Q: What surface does this nanobody cover on its target, an MmcQ/YjbR family DNA-binding protein from Actinomycetota?

The target sequence is: MVQHDDDVPDELVEPLREICMGLPGVYEEQAWIGTRWRVRGRTFAHVLCIEPDHDIVYTRVAGGGRTEPLPLLTFRAPPDDLAALVSAGPPYFKGSWGRDVVVLVLPDDDVDWTEIAELVTESYCVLAPKKLVAQVRRPS

The starting binder is: EVQLVESGGGLVQPGRSLTLSCAASGFSSPPHAMGWYRQAPGKQRELVAAILDEHTKYADSVKGRFTISRDNAKNSIYLQMNSLRPEDTALYYCAAESGDDYFDYWGQGTQVTVSS

A: It covers several strands and their neighbouring loops. The target offers the aromatic rings of Trp32 and Trp97, the aliphatic side chains of Ile33, Leu48 and Ile50, and a basic patch of Arg36, Arg38, Arg42 and Arg76. Numbering runs sequentially along each chain, without an antibody scheme. All structures and changes in binding here are computed, and none is confirmed by measurement. Each step mutates the incumbent, the best design so far, and is compared with it.

Q: The first step is P31D, in CDR1. What happens?

A: The binder's Pro31 only grazes target Trp97. With aspartate, predicted affinity decreases sharply, and the model cannot place the binder reliably. So light a contact hardly explains this. Proline may hold the loop in shape, or a charge may be unwelcome beside the tryptophan.

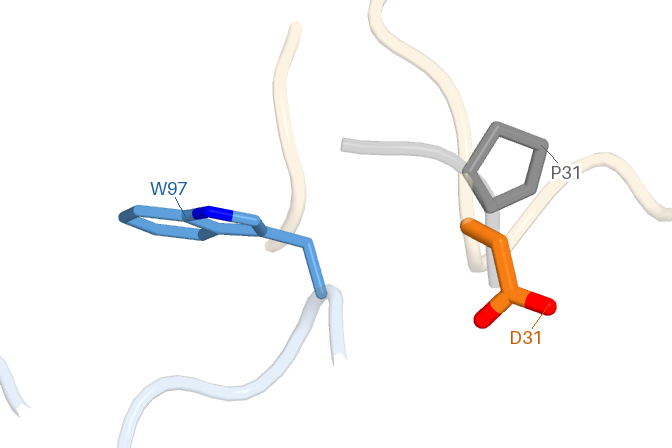
P31D beside target Trp97, with the old side chain in gray, the new one in orange and target residues in blue. The close-ups each come from a single predicted structure, whose polar contacts are dashed; the discussion ignores those that don't recur across predictions.

Q: What about D104T, in CDR3?

A: The binder's Asp104 forms salt bridges with target Arg36 and Arg38, although it also lies near the negative charge of target Glu29. Threonine is predicted to weaken binding greatly. No dependable arrangement emerges, probably because a neutral hydroxyl cannot replace a carboxylate paired with arginines.

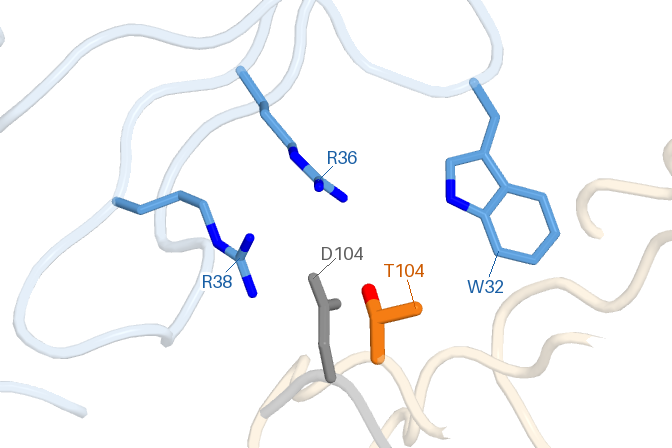
D104T with target Trp32, Arg36 and Arg38.

Q: And Y102N together with D104E?

A: Besides the salt-bridging aspartate, this changes binder Tyr102, which lies against target Arg42, Thr43, Arg76, Val101 and Leu127 and makes backbone hydrogen bonds to Arg38 and Thr43. The pair comes out far behind in the prediction, with no trustworthy complex. Asparagine gives up the ring, while glutamate keeps the charge but lengthens its reach. Either could be responsible.

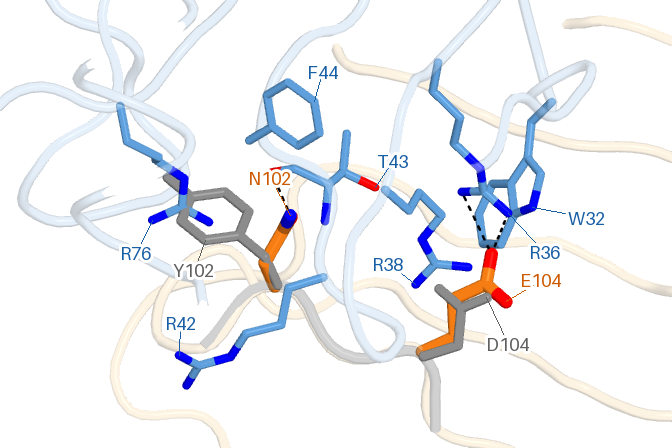
Y102N and D104E near target Arg36, Arg38, Arg42, Thr43 and Arg76.

Q: How does G99S fare?

A: Gly99, in the binder's CDR3, brushes target Gly98 and Arg99. Predicted affinity is essentially unchanged, so the starting design stays. Serine meets target Trp97, while binder Ser29 loses its contact with target Gly98. A small side chain seems to fit without a net benefit.

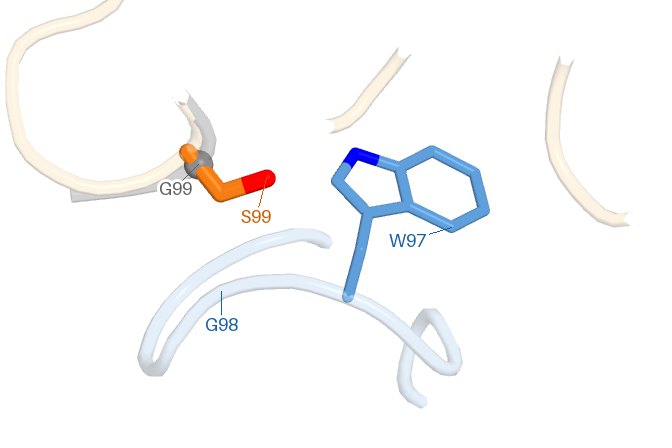
G99S beside target Trp97 and Gly98.

Q: What does D104Y do?

A: It replaces the aspartate paired with target Arg36 and Arg38, and the variant is much less likely to bind, by the model. Its placement is too uncertain to read contacts from. Aromatic rings can stack against arginine, but here that is apparently no substitute for a compact negative charge.

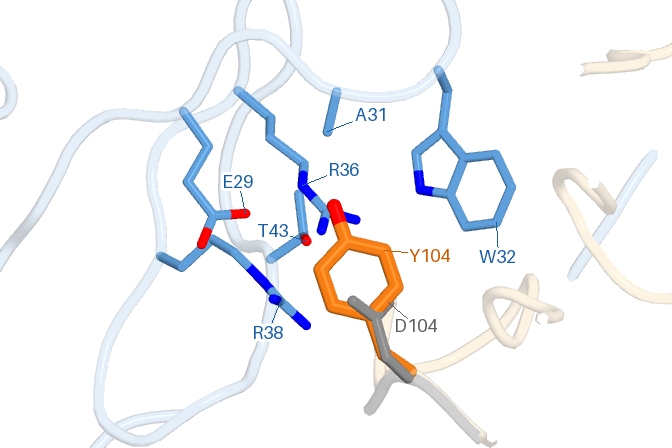
D104Y laid onto the earlier design's pose, with target Glu29, Trp32, Arg36 and Arg38.

Q: Suppose the mutation is Y102E?

A: The binder's tyrosine touches both the basic Arg42 and Arg76 and the nonpolar Val101 and Leu127 of the target. Glutamate is predicted to weaken binding. It keeps the backbone hydrogen bonds and forms salt bridges with both arginines, but loses its packing against target Thr43 and Val101. The ring's broad fit seems worth more than the new charge pairs.

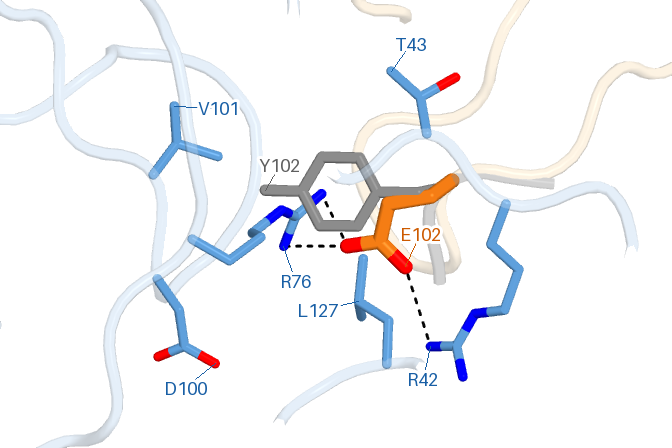
Y102E among target Arg42, Thr43, Arg76, Val101 and Leu127.

Q: What comes of K57R, in CDR2?

A: The binder's Lys57 rests against target Asp5 and Ile33. Arginine comes out about level in the prediction and is not kept. It retains target Ile33, touches Asp6 and forms a salt bridge with Asp7. Such a bridge near the target's chain end may be too exposed or mobile to add much.

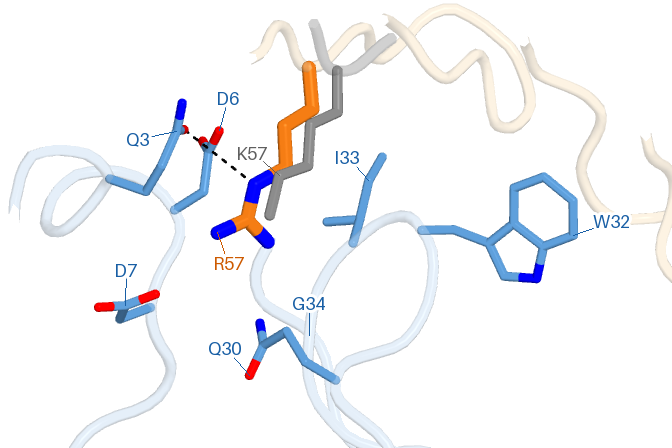
K57R with target Asp6, Asp7, Trp32 and Ile33.

Q: And H32S, in CDR1?

A: The binder's His32 contacts target His46 and Trp97 and hydrogen-bonds to the latter. With serine, predicted affinity increases, and this variant becomes the incumbent. Serine still touches target Trp97, and new hydrogen bonds appear from the backbone of binder Pro30 to that of target Gly98, and from the backbone of binder Asp100 to target Arg99. The smaller residue may let both binder loops settle against this target loop.

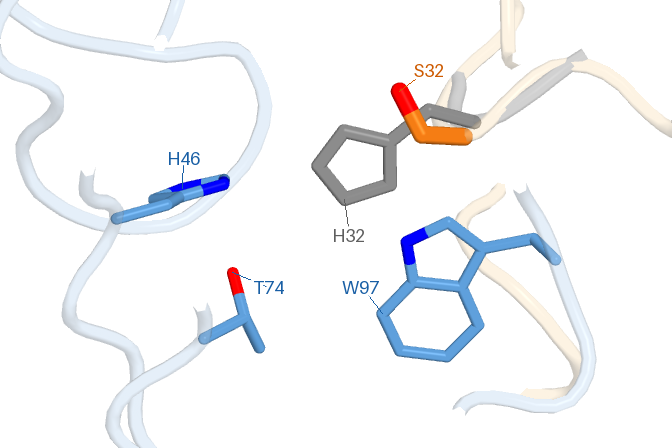
H32S near target His46, Thr74 and Trp97.

Q: What happens with F103M?

A: Phe103, in the binder's CDR3, sits against target Gly41 and Arg42. Methionine is predicted to strengthen binding and is carried forward with H32S. It keeps only the Arg42 contact, but the backbone of binder Asp101 gains a hydrogen bond to that same arginine. A flexible side chain may accommodate the arginine better than a rigid ring does.

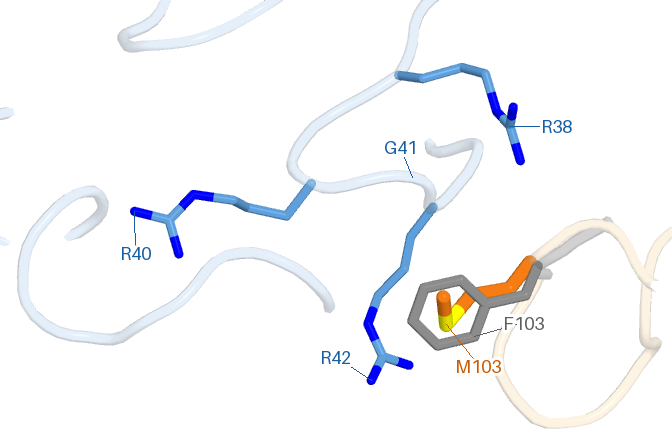
F103M beside target Arg38, Arg40, Gly41 and Arg42.

Q: How do H55P and G99Q do as a pair?

A: In the incumbent, His55 of CDR2 touches target Ile50, and Gly99 shares a backbone hydrogen bond with target Arg99. Predicted affinity decreases steeply. Proline contacts target Ile33 and Ile50, and glutamine reaches target Trp97 and Gly98. However, binder Asp53 loses its hydrogen bond to target Tyr58, and binder Tyr102 loses those to the backbone of target Arg99 and Asp100. Both mutations restrict the backbone, so either might displace its loop.

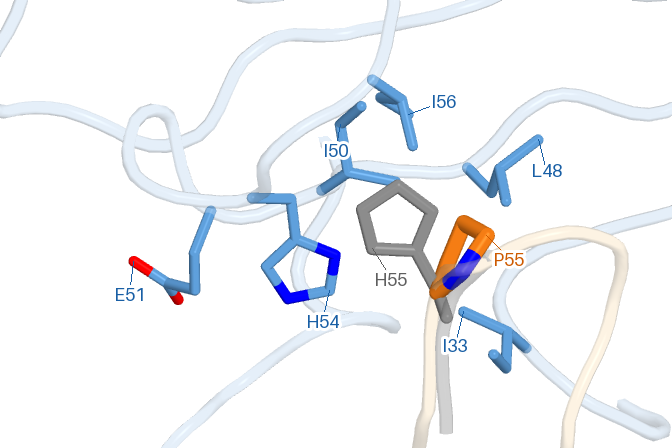
H55P with target Ile33, Leu48, Ile50 and Ile56.

Q: What about S29Y with Y102N?

A: Ser29, in the binder's CDR1, touches target Gly98, while binder Tyr102 lies among target Thr43, Arg76, Gly98, Val101 and Leu127. This variant comes out behind in the prediction. The new tyrosine spreads over target Trp97, Gly98 and Arg99. Asparagine hydrogen-bonds to target Arg76 but no longer reaches Gly98 or Val101. Losing the CDR3 ring is a plausible cause, though the two effects cannot be separated.

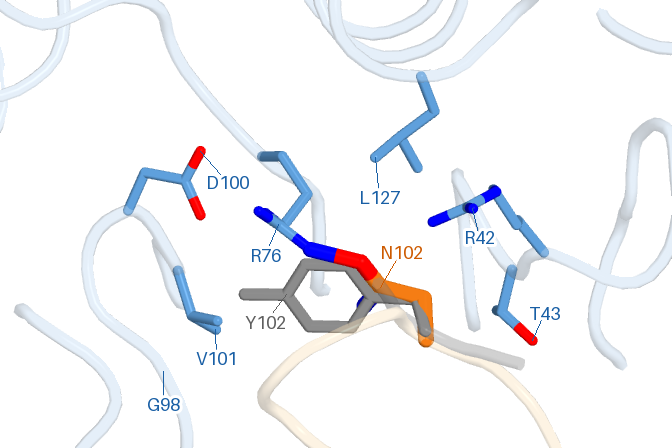
Y102N among target Arg42, Thr43, Arg76, Val101 and Leu127.

Q: And D101K with D104F?

A: The binder's Asp101 bonds through its backbone to target Arg42, and Asp104 still pairs with target Arg36 and Arg38. By the model, the variant is far less likely to bind, and its position on the target is unresolved. Removing two negative charges and adding a positive one probably suits this basic patch poorly.

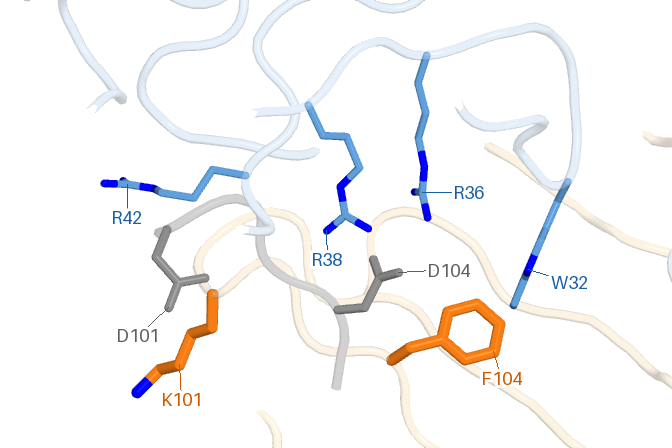
D101K and D104F with target Trp32, Arg36, Arg38 and Arg42.

Q: What does L52F do, in CDR2?

A: The binder's Leu52 touches target Leu48. Predicted affinity hardly moves, and the incumbent stands. Phenylalanine reaches target Ile33, His46 and Trp97 as well as Leu48, but CDR3 loses hydrogen bonds to the backbone of target Arg99 and Asp100. The gains and losses may cancel.

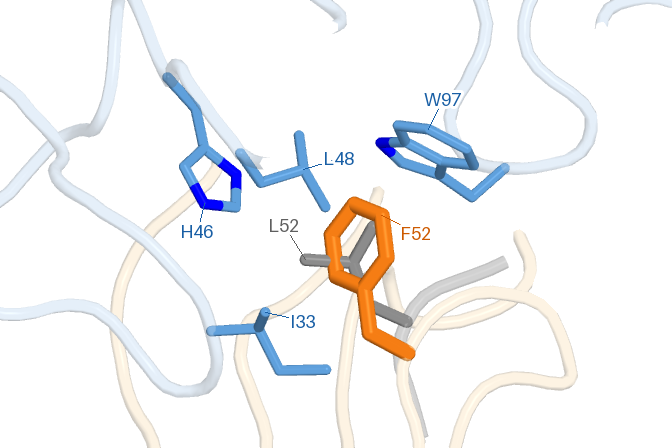
L52F among target Ile33, His46, Leu48 and Trp97.

Q: Suppose A33Y and L52F come together?

A: Ala33, in the binder's CDR1, touches target Trp32, and Leu52 again starts against target Leu48. The pair comes out ahead in the prediction, and both mutations join the incumbent. Both rings lie against target Trp32, with phenylalanine also touching target Ile33. Binder Lys57 gains a hydrogen bond to the tryptophan's backbone, while binder Tyr37 and Ala95 lose contact with that residue. Since L52F alone changes little, the tyrosine appears to make the difference, by itself or by forming an aromatic cradle with the phenylalanine.

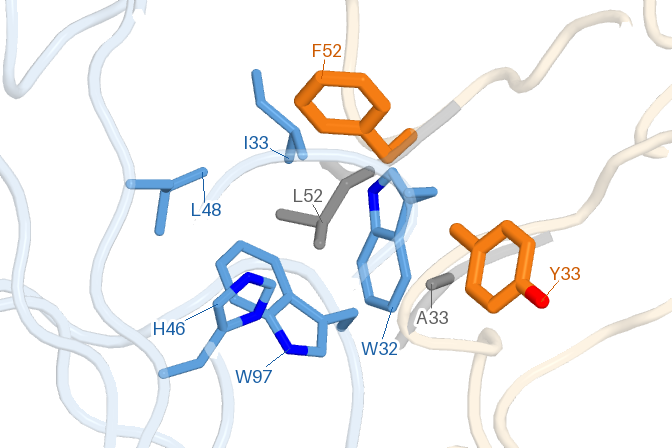
A33Y and L52F with target Trp32, Ile33, His46, Leu48 and Trp97.

Q: How does G99A with Y102E fare?

A: The binder's Gly99 makes only glancing contact with target Gly98 and Arg99. Its Tyr102 retains the packing around target Val101 and hydrogen-bonds to target Asp100 and the Arg99 backbone. The combination is predicted to weaken binding severely. Alanine touches target Trp97 and glutamate pairs with target Arg76, but those tyrosine hydrogen bonds vanish, and binder Ser29 and Pro30 lose their hold on target Gly98. Loosening at this target loop may explain the drop.

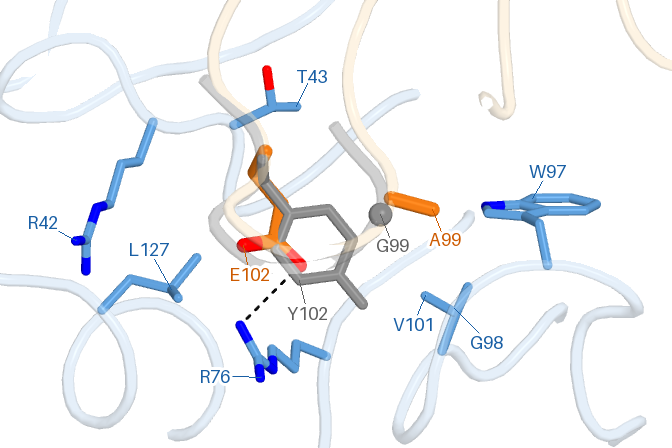
G99A and Y102E near target Arg76, Trp97, Gly98, Val101 and Leu127.

Q: What about M103K?

A: The binder's Met103 leans on target Arg42. Lysine leaves predicted binding about where it is, so methionine stays. The lysine touches the same arginine despite their like charges, which suggests that a long, flexible chain matters more here than charge.

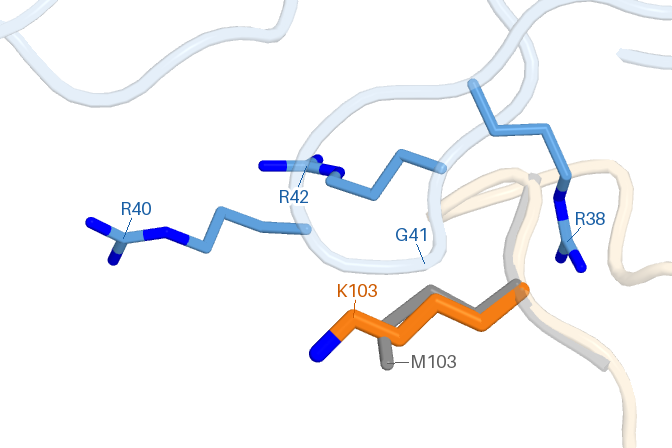
M103K beside target Arg38, Arg40, Gly41 and Arg42.

Q: And Y102E alone, on this incumbent?

A: The binder's tyrosine contacts target Thr43, Arg76, Gly98, Val101 and Leu127, with hydrogen bonds to Arg99 and Asp100. Predicted affinity decreases greatly. Glutamate forms a salt bridge with target Arg76 but loses the whole stretch from Gly98 to Val101. Charge pairing again seems unable to replace the ring, and the loss is large even without G99A.

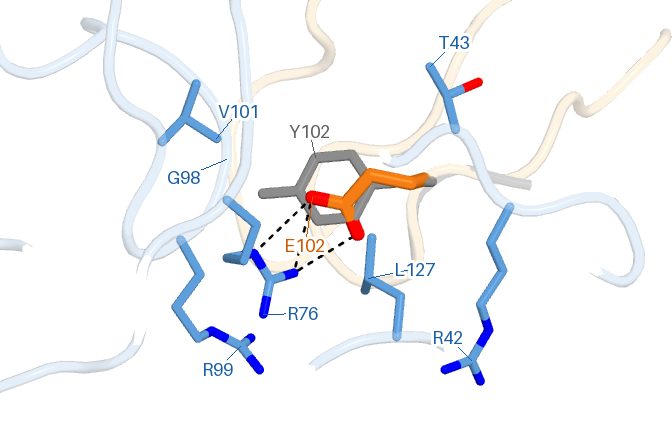
Y102E with target Arg76, Gly98, Arg99, Val101 and Leu127.

Q: Which design is best overall?

A: The one carrying H32S, A33Y, L52F and F103M. It comes out far ahead of the start in the prediction, with a confidently modelled interface.

Its sequence is: EVQLVESGGGLVQPGRSLTLSCAASGFSSPPSYMGWYRQAPGKQRELVAAIFDEHTKYADSVKGRFTISRDNAKNSIYLQMNSLRPEDTALYYCAAESGDDYMDYWGQGTQVTVSS

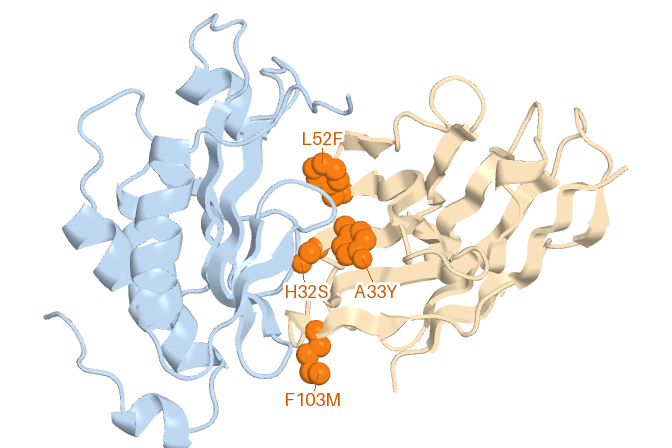
The whole final complex, with the target in pale blue, the binder in pale orange and side chains that differ from the start as orange spheres.

Q: What does this target want from a binder?

A: The predictions favor two anchors in CDR3: Asp104 facing target Arg36 and Arg38, and Tyr102 spanning target Thr43, Arg76, Val101 and Leu127. Around target Trp32 they favor the aromatic pair of binder Tyr33 and Phe52. They also prefer a small serine at binder position 32 and a flexible chain at 103, beside target Arg42. Binder Glu97 pairs with target Arg36, and binder Asp53 hydrogen-bonds to target Tyr58 and Ser96, though no step tests either.

They argue against replacing either anchor, even when the replacement gains a salt bridge, and against aspartate in place of binder Pro31. H55P with G99Q, and D101K with D104F, are disfavored as pairs. Extra contacts alone do not ensure higher predicted affinity, so each is best weighed against what the neighbouring loops give up.